The binder covers a largely hydrophobic sheet of strands and its neighboring loops on the target, a gp53-like domain-containing protein from Parasutterella excrementihominis. It is a 93-residue minibinder whose helices lie across the sheet while its single strand pairs with the target's N-terminal strand.

Target sequence: MWFFITRDNSTGFTIQWGTGVNFSSSTIYITLPRTFTAFRSVVAVPGNTHGYGGIRANINSNSNIRMYSNSTSDGENTSWVALGFT

Starting binder: SKEILKKLMEKILEISQAKNAKEFRERLESAEKLAEKAEKEIKKLGDDDEDLKEQLSAQKALLDAMSEMLAEIEKNGGDFNFEENFPFDESSN

Folding the sequences together gives this model.
Amino acid sequence: MWFFITRDNSTGFTIQWGTGVNFSSSTIYITLPRTFTAFRSVVAVPGNTHGYGGIRANINSNSNIRMYSNSTSDGENTSWVALGFT
Amino acid sequence: SKEILKKLMEKILEISQAKNAKEFRERLESAEKLAEKAEKEIKKLGDDDEDLKEQLSAQKALLDAMSEMLAEIEKNGGDFNFEENFPFDESSN
């Protein structure tokens, strides 16, 4: 899994994002490379187009994302974007 | 359907790579137009695909959060710094 960070130095607005997430179970956790001071929003989208399972991402903590998939076959190569401040 | 939401996510990733306020605004505007198109397409499906509607709703909420920051980013000129983290957990998991 790859992690990327983009930060606007003038406001502290920070985007953290990654690709290549695979679900080994219906619920997984992603630890962020940088802890937000205020974690505002997160989204995750599956990379495959066959068979649909609902992919959901929630803010678990300022440094962690909780992700759900209805089907691990639909949770292959998932991408995510998280927004907040640092 | 699912393809348009994948395209919208690709646009969101392009916003995430903006180097300045101009790129951020331009890419955000492009993503918002695509989100409007996606909403029209998904509404034509009716009630048949709740997972797609939830996915679109999540992507739109993220775009709204970016849009709320746009004015402040532009006011300060935007000074984006990009950092790449190499994978550390690529093999044993």
């Amino acid at each position: 899994m790859w992690f990327f960070i983009t930060r606007d130095n003038s406001t502290g607005f920070t985007i953290q994002w990654g690709t290549g997430v695979n679900f080994s179970s219906s619920t997984i956790y992603i630890t962020l490379p940088r802890t937000f001071t205020a974690f505002r929003s997160v989204v995750a989208v599956p990379g495959n187009t066959h068979g649909y399972g609902g992919i959901r991402a929630n803010i678990n903590s300022n440094s962690n994302i909780r992700m759900y998939s209805n089907s691990t076959s639909d949770g292959e190569n998932t991408s995510w974007v998280a927004l907040g401040f640092t | 359907s699912k393809e348009i939401l994948k395209k919208l996510m690709e646009k969101i990733l392009e916003i995430s790579q903006a180097k300045n306020a101009k790129e951020f605004r331009e890419r955000l505007e492009s993503a918002e137009k695509l989100a409007e198109k996606a909403e029209k397409e998904i509404k034509k499906l009716g009630d048949d695909d709740e997972d797609l509607k939830e996915q679109l709703s999540a992507q739109k909420a993220l775009l709204d959060a970016m849009s709320e920051m746009l004015a402040e980013i532009e006011k300060n000129g935007g000074d984006f710094n990009f950092e790449e983290n190499f994978p550390f957990d690529e093999s044993s998991n």

All structures and binding effects here are computed predictions, not measurements. Each mutant is built on and compared with the template, the best design so far. Mutations are always in the binder, and the residues they contact are the target's.

## Mutant 1

Problem: Met69 in helix 3 touches target Thr11, Phe13 and Phe85; Glu83 in the strand pairs with Ile5 and forms a salt bridge with Arg34. Hypothetically, would p.Met69Trp with p.Glu83His make binding worse or better?

Solution: Far worse, by prediction. Trp69 leaves Phe85, and His83 loses the bridge and pairs with Arg7 instead, suggesting a slipped strand.

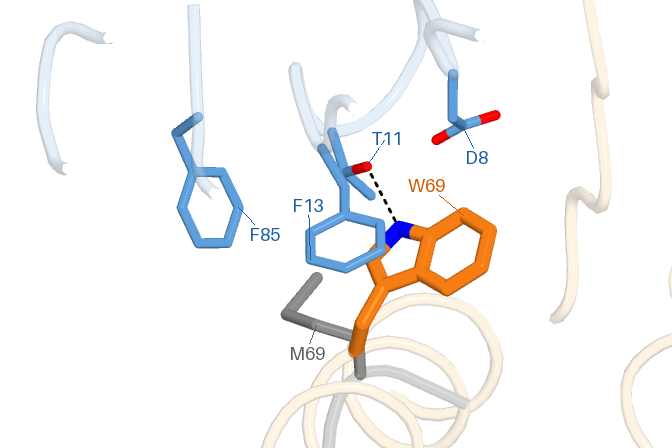
p.Met69Trp, old side chain gray and new orange, with target Asp8, Thr11, Phe13 and Phe85 in blue. Here and below, any dashes link polar atoms that lie close in one sampled model; the description keeps to bonds found in a majority of the models.

## Mutant 2

Problem: Asp51 in helix 3 bridges to target Arg56; loop residue Gly78 grazes Asp8 and Ser10. Can you tell whether p.Asp51Val with p.Gly78Gln damages the interface?

Solution: Yes, predicted binding suffers. Val51 meets Gly53 and Gln78 hydrogen-bonds to Ser10, apparently too little to repay losing the salt bridge and binder Asp79's backbone bonds.

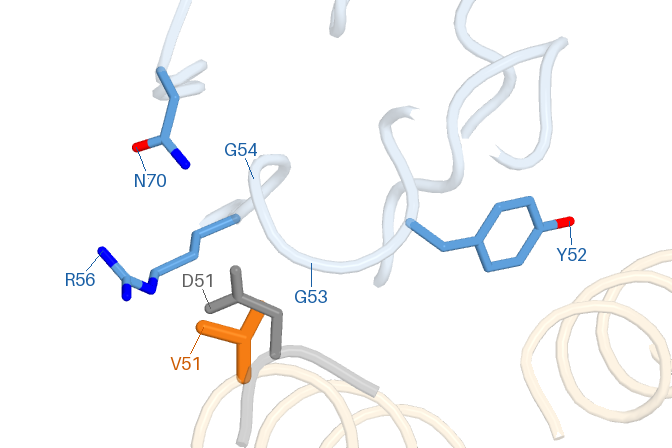
p.Asp51Val near target Gly53 and Arg56.

## Mutant 3

Problem: Met9 in helix 1 nestles among target Val43, Val45, Ser79, Trp80 and Val81; Glu54 in helix 3 bridges to Arg56. Is p.Met9Ser with p.Glu54Tyr neutral for binding?

Solution: Yes, about neutral as modelled. Ser9 keeps Val45 and hydrogen-bonds to Tyr52, while Tyr54 lies against Arg56, perhaps offsetting the losses.

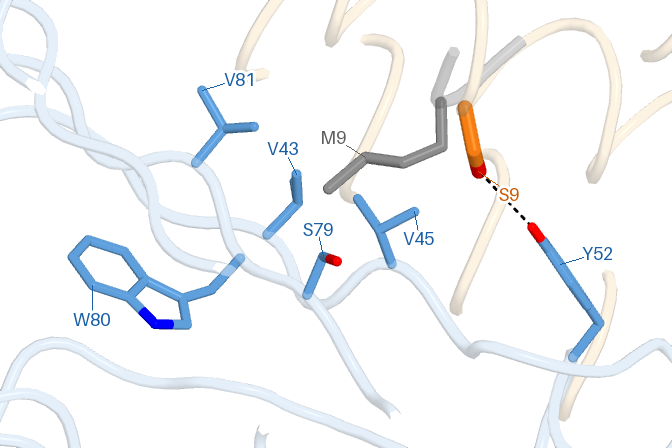
p.Met9Ser among target Val45, Tyr52 and Val81.

## Mutant 4

Problem: Lys2 in helix 1 touches target Thr49 and Tyr52; loop residue Asp79 hydrogen-bonds to Asp8 and Asn9. Does the p.Lys2Val, p.Asp79Pro mutant hold on more tightly?

Solution: Seemingly not; its predicted grip loosens. Val2 keeps both contacts, but Pro79 bonds to Ser10 instead, the binder shifts, and its Asn81 unpairs from Arg7. Proline's lack of an amide hydrogen may contribute.

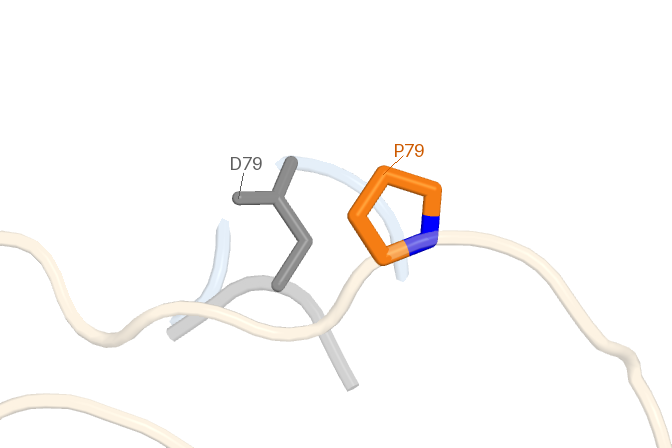
p.Asp79Pro, with the old binder laid onto the new pose.

## Mutant 5

Problem: Glu54 bridges to target Arg56; Leu62 in helix 3 rests on Val42, Val43, Val81 and Leu83. If we introduce p.Glu54Trp and p.Leu62Arg, should we expect improvement?

Solution: No, expect a steep decline. The binder cannot be placed reliably, so its contacts are unknown. Burying a charge in a hydrophobic patch is a plausible cause.

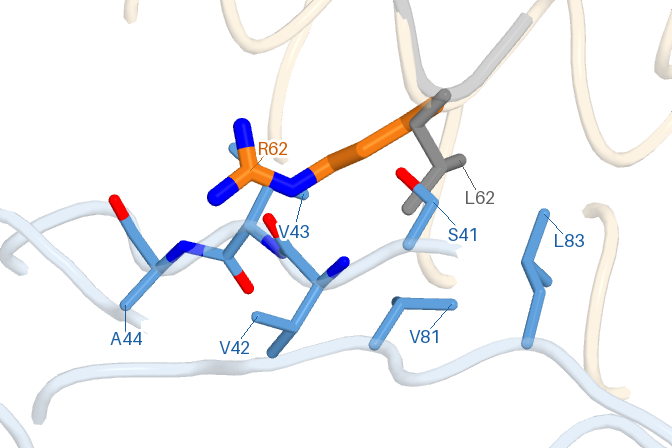
p.Leu62Arg, laid onto the earlier pose, near target Val42, Val43, Val81 and Leu83.

## Mutant 6

Problem: Leu62 occupies that same patch, and Phe86, just past the strand, touches target Trp2. Would p.Leu62Val with p.Phe86Ser make binding worse or better?

Solution: Better, by prediction, and this mutant becomes the template. Val62 keeps Val42, Val43 and Leu83, binder Ala58 gains Val43, and Ser86 has no stable partner. The smaller valine may let the helix settle, though neither mutation is tested alone.

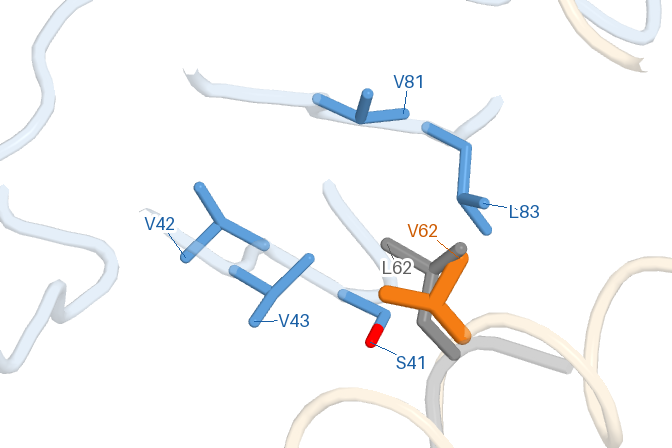
p.Leu62Val beside target Val42, Val43, Val81 and Leu83.

## Mutant 7

Problem: Ser16 in helix 1 bonds through its backbone to target Thr6 and touches Ile15 and Trp17; strand residue Glu84 touches Trp2 and Phe4. Does p.Ser16Met with p.Glu84Phe damage the interface?

Solution: Yes, modelled binding suffers greatly. Phe84 keeps only Phe4. Met16 loses Thr6 and reaches Val81, while binder Met9 and Ile12 lose contacts, suggesting crowding under helix 1.

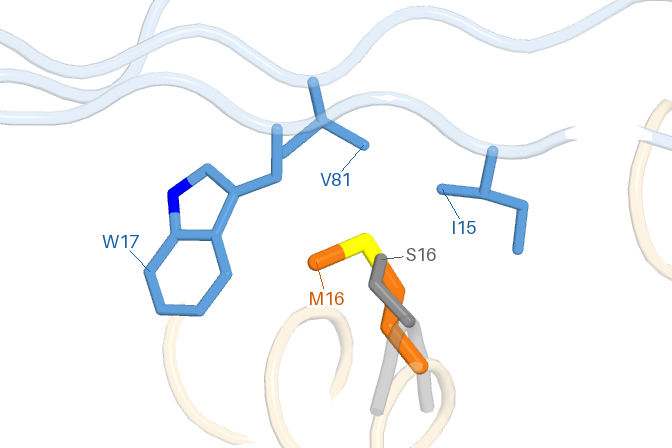
p.Ser16Met with target Ile15, Trp17 and Val81.

## Mutant 8

Problem: Val62 sits on target Val42, Val43 and Leu83; strand residue Phe82 touches Phe4 and Trp17. Is p.Val62Lys with p.Phe82Tyr a neutral change?

Solution: No, it is predicted to be very detrimental. No trustworthy arrangement emerges. As with arginine, charge at position 62 is the likely problem.

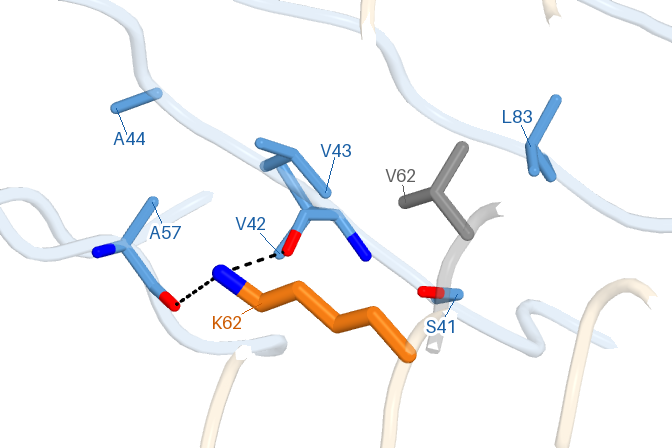
p.Val62Lys near target Val42, Val43 and Leu83.

## Mutant 9

Problem: Lys2 leans on target Tyr52, and Ile73 in helix 3 on Asp8. Does the p.Lys2Arg, p.Ile73Arg mutant hold on more tightly?

Solution: Seemingly not; its computed grip loosens sharply. Arg2 hydrogen-bonds to Tyr52's backbone and Arg73 bridges to Asp8, but the binder shifts and its Asp79 loses its backbone bonds, which may matter more.

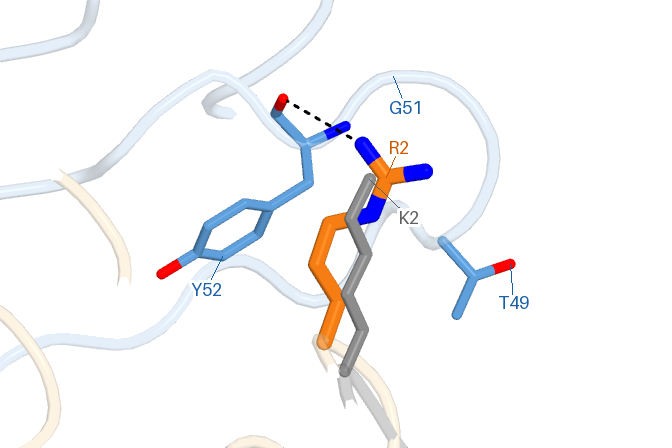
p.Lys2Arg beside target Thr49, Gly51 and Tyr52.

## Mutant 10

Problem: Leu13 in helix 1 touches target Trp17 and Val81; Glu84 touches Trp2 and Phe4. Should we expect p.Leu13Met with p.Glu84Ser to improve the binder?

Solution: No, expect no meaningful change. Met13 keeps Trp17 and trades Val81 for Ser79, while Ser84 keeps Phe4. Flexible methionine seems an adequate substitute for leucine.

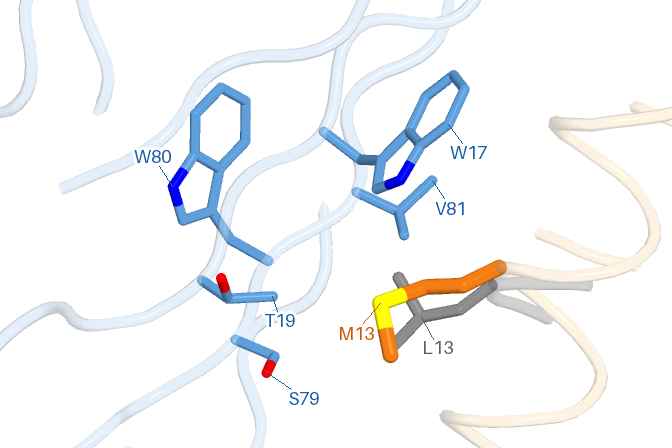
p.Leu13Met with target Trp17, Ser79 and Val81.

## Mutant 11

Problem: Ile12 in helix 1 rests on target Val81; Glu68 in helix 3 bridges to Arg40. Would p.Ile12Thr with p.Glu68Ala make binding worse or better?

Solution: Much worse, as modelled. Thr12 hardly reaches Val81, Ala68 has no lasting contact, and binder Met9 loses much of its packing. Lost hydrophobic contact, lost charge pairing or both could be responsible.

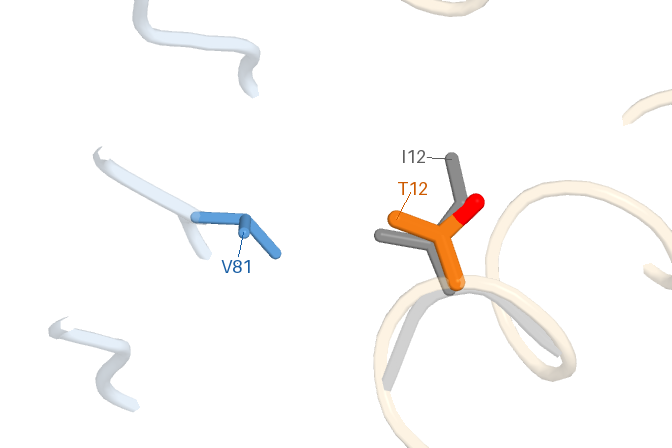
p.Ile12Thr beside target Val81.

## Mutant 12

Problem: Ala65 in helix 3 just brushes target Leu83, as Gly78 does Asp8 and Ser10. Can you tell whether p.Ala65Val with p.Gly78Ala damages the interface?

Solution: No, predicted binding holds. Val65 meets Phe13 and Leu83, and Ala78 stays peripheral. Binder Phe80 leaves Thr6, perhaps cancelling the gain.

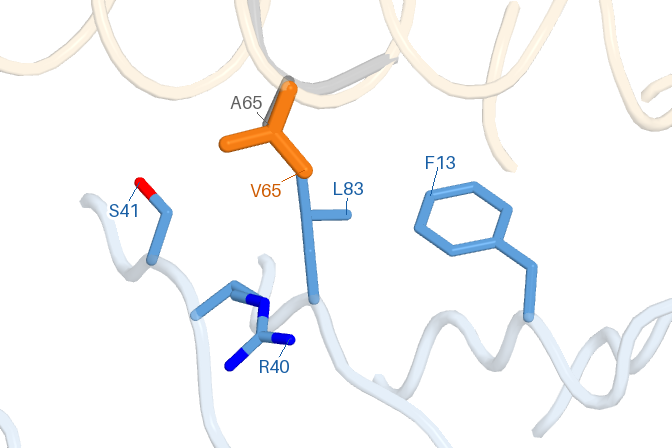
p.Ala65Val near target Phe13 and Leu83.

## Mutant 13

Problem: Gln55 in helix 3 hydrogen-bonds to target Ala44's backbone and touches Val45; strand residue Phe80 lies on Thr6 and Asp8. Is p.Gln55Ser with p.Phe80Tyr neutral?

Solution: No, it is computed to be highly detrimental. Both new residues only skim the target, and binder Asp79 loses its backbone bonds. Serine is probably too short to reach Ala44, and tyrosine's hydroxyl may unsettle the loop.

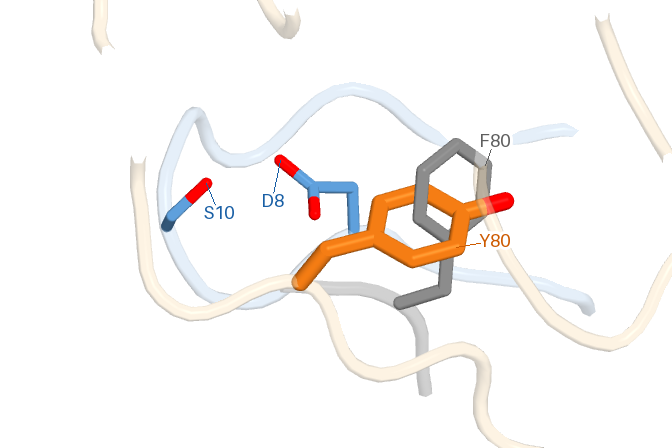
p.Phe80Tyr near target Asp8 and Ser10, with the old binder laid onto the new pose.

## Mutant 14

Problem: Asp79 bonds to target Asp8 and Asn9; Glu84 touches Trp2 and Phe4. Does the p.Asp79Ser, p.Glu84Ser mutant hold on more tightly?

Solution: Seemingly not; its predicted grip loosens. Both serines make only glancing contact, and binder Asn85 unpairs from Phe3. Since mutant 10 tolerates Ser84, suspicion falls on position 79.

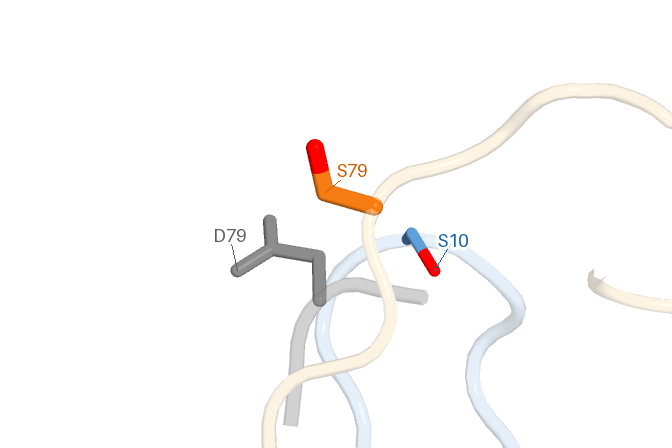
p.Asp79Ser near target Ser10, with the old binder laid onto the new pose.

## Mutant 15

Problem: Leu13 touches target Trp17 and Val81; Glu83 holds Ile5 and Arg34. If we introduce p.Leu13Phe and p.Glu83Gln, should we expect improvement?

Solution: No, expect a large decline. Phe13 keeps both partners and adds Ser79, but Gln83 loses the salt bridge and backbone pairing. As in mutant 1, the missing negative charge may be what anchors the strand.

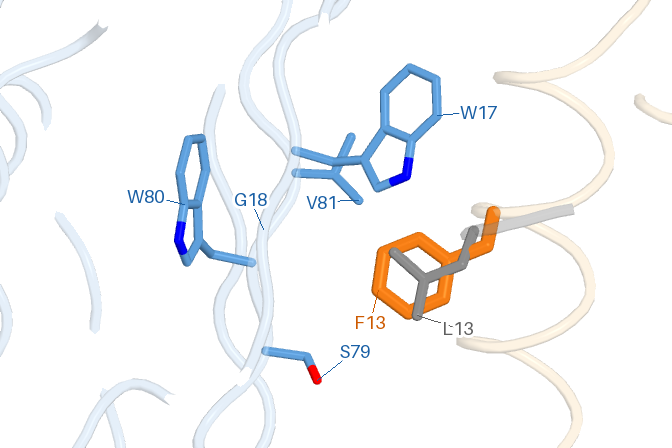
p.Leu13Phe with target Trp17, Ser79 and Val81.

## Mutant 16

Problem: Ser16 contacts target Thr6, Ile15 and Trp17; Met69 contacts Thr11, Phe13 and Phe85. Would p.Ser16Gly with p.Met69Gln make binding worse or better?

Solution: Neither, by prediction. Gly16 makes little contact, while Gln69 keeps both phenylalanines. A small residue at 16 and a methionine-sized one at 69 seem sufficient.

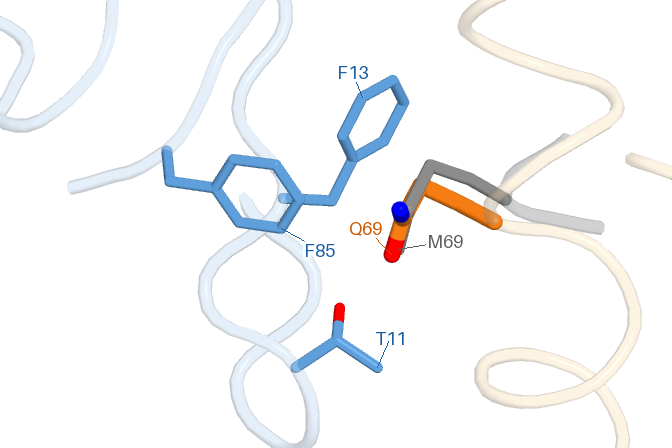
p.Met69Gln beside target Thr11, Phe13 and Phe85.

## Mutant 17

Problem: Lys44 in helix 2 has no consistent target contact; Glu84 touches Trp2 and Phe4. Does p.Lys44Ser with p.Glu84Phe damage the interface?

Solution: No, binding is expected to hold. Ser44 remains unengaged, and Phe84 keeps Phe4. This tolerance points to Met16 as the trouble in mutant 7.

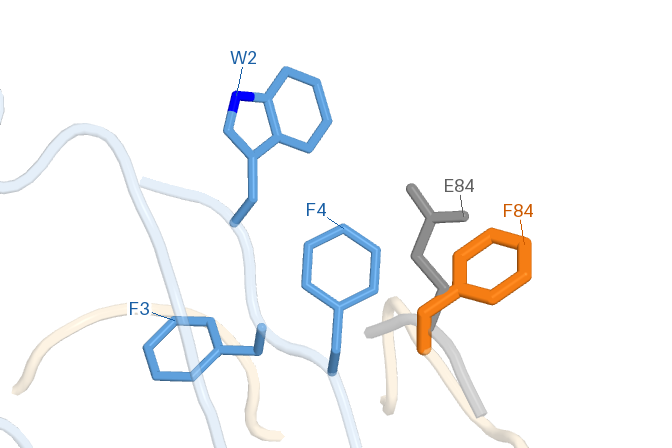
p.Glu84Phe with target Trp2, Phe3 and Phe4.

## Mutant 18

Problem: Lys6 in helix 1 leans on target Tyr52; Gln55 bonds to Ala44 and touches Val45. Is p.Lys6Gln with p.Gln55Asn neutral?

Solution: No, it is predicted to be beneficial, and both mutations join the template. Gln6 hydrogen-bonds to the backbones of Pro46 and Asn48, Asn55 keeps the Ala44 bond, and binder Asp51 meets Gly54. The added bonds may explain the gain, though either mutation could contribute.

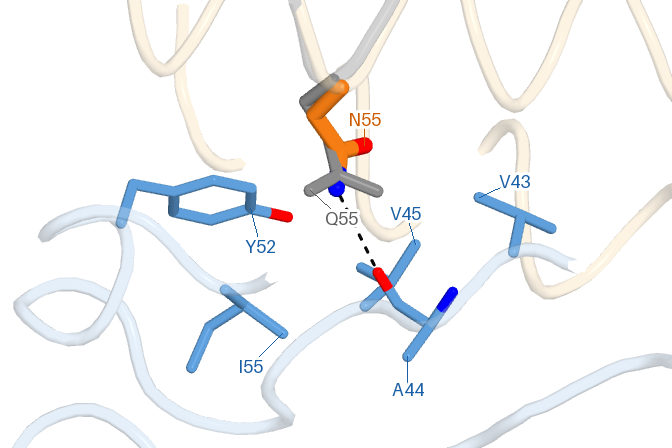
p.Gln55Asn near target Ala44, Val45 and Tyr52.

## Mutant 19

Problem: Phe82 rests on target Phe4, and Glu84 on Trp2 and Phe4. Does the p.Phe82Leu, p.Glu84Arg mutant hold on more tightly?

Solution: Seemingly not; its modelled grip stays similar. Leu82 only grazes the target, while Arg84 keeps both aromatic partners. Backbone pairing probably matters more here than these side chains.

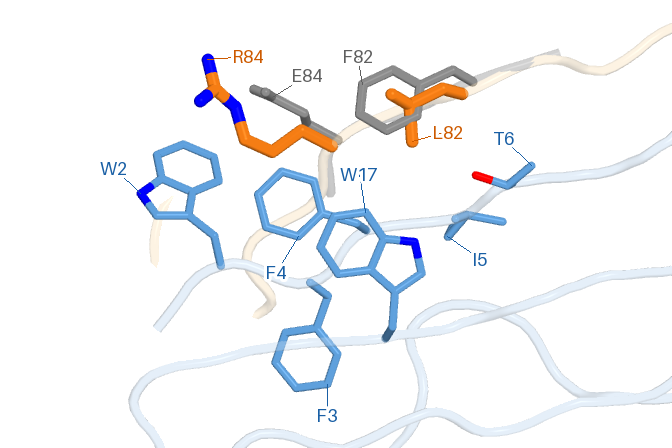
p.Phe82Leu and p.Glu84Arg with target Trp2, Phe4 and Trp17.

## What the target wants

The best design is mutant 18, which carries p.Lys6Gln, p.Gln55Asn, p.Leu62Val and p.Phe86Ser. It is predicted to bind better than the start, with a confidently modelled interface.

Final binder: SKEILQKLMEKILEISQAKNAKEFRERLESAEKLAEKAEKEIKKLGDDDEDLKENLSAQKAVLDAMSEMLAEIEKNGGDFNFEENSPFDESSN

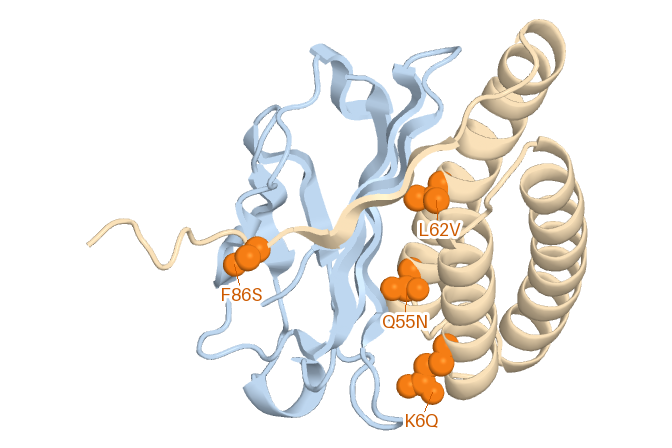
The final complex, target pale blue and binder pale orange, with side chains changed from the start as orange spheres.

The predictions favor moderately sized hydrophobic side chains over the target's sheet: binder Ile12, Leu13 and Val62 against target Trp17, Val42, Val43, Val81 and Leu83. Beside this patch, they favor amides at binder positions 6 and 55 that reach the target's backbone. They also favor preserving the binder's strand pairing, with Asp79 and Phe80 leading into it, and keeping Glu83 and Glu68 opposite target Arg34 and Arg40. Binder position 84 accepts varied side chains.

Designs fare poorly in prediction when they carry positive charge at 62, bulk at 16 or 69, or new contacts gained at the expense of Asp79's backbone bonds. Because the mutations come in pairs, these single-position preferences remain inferences.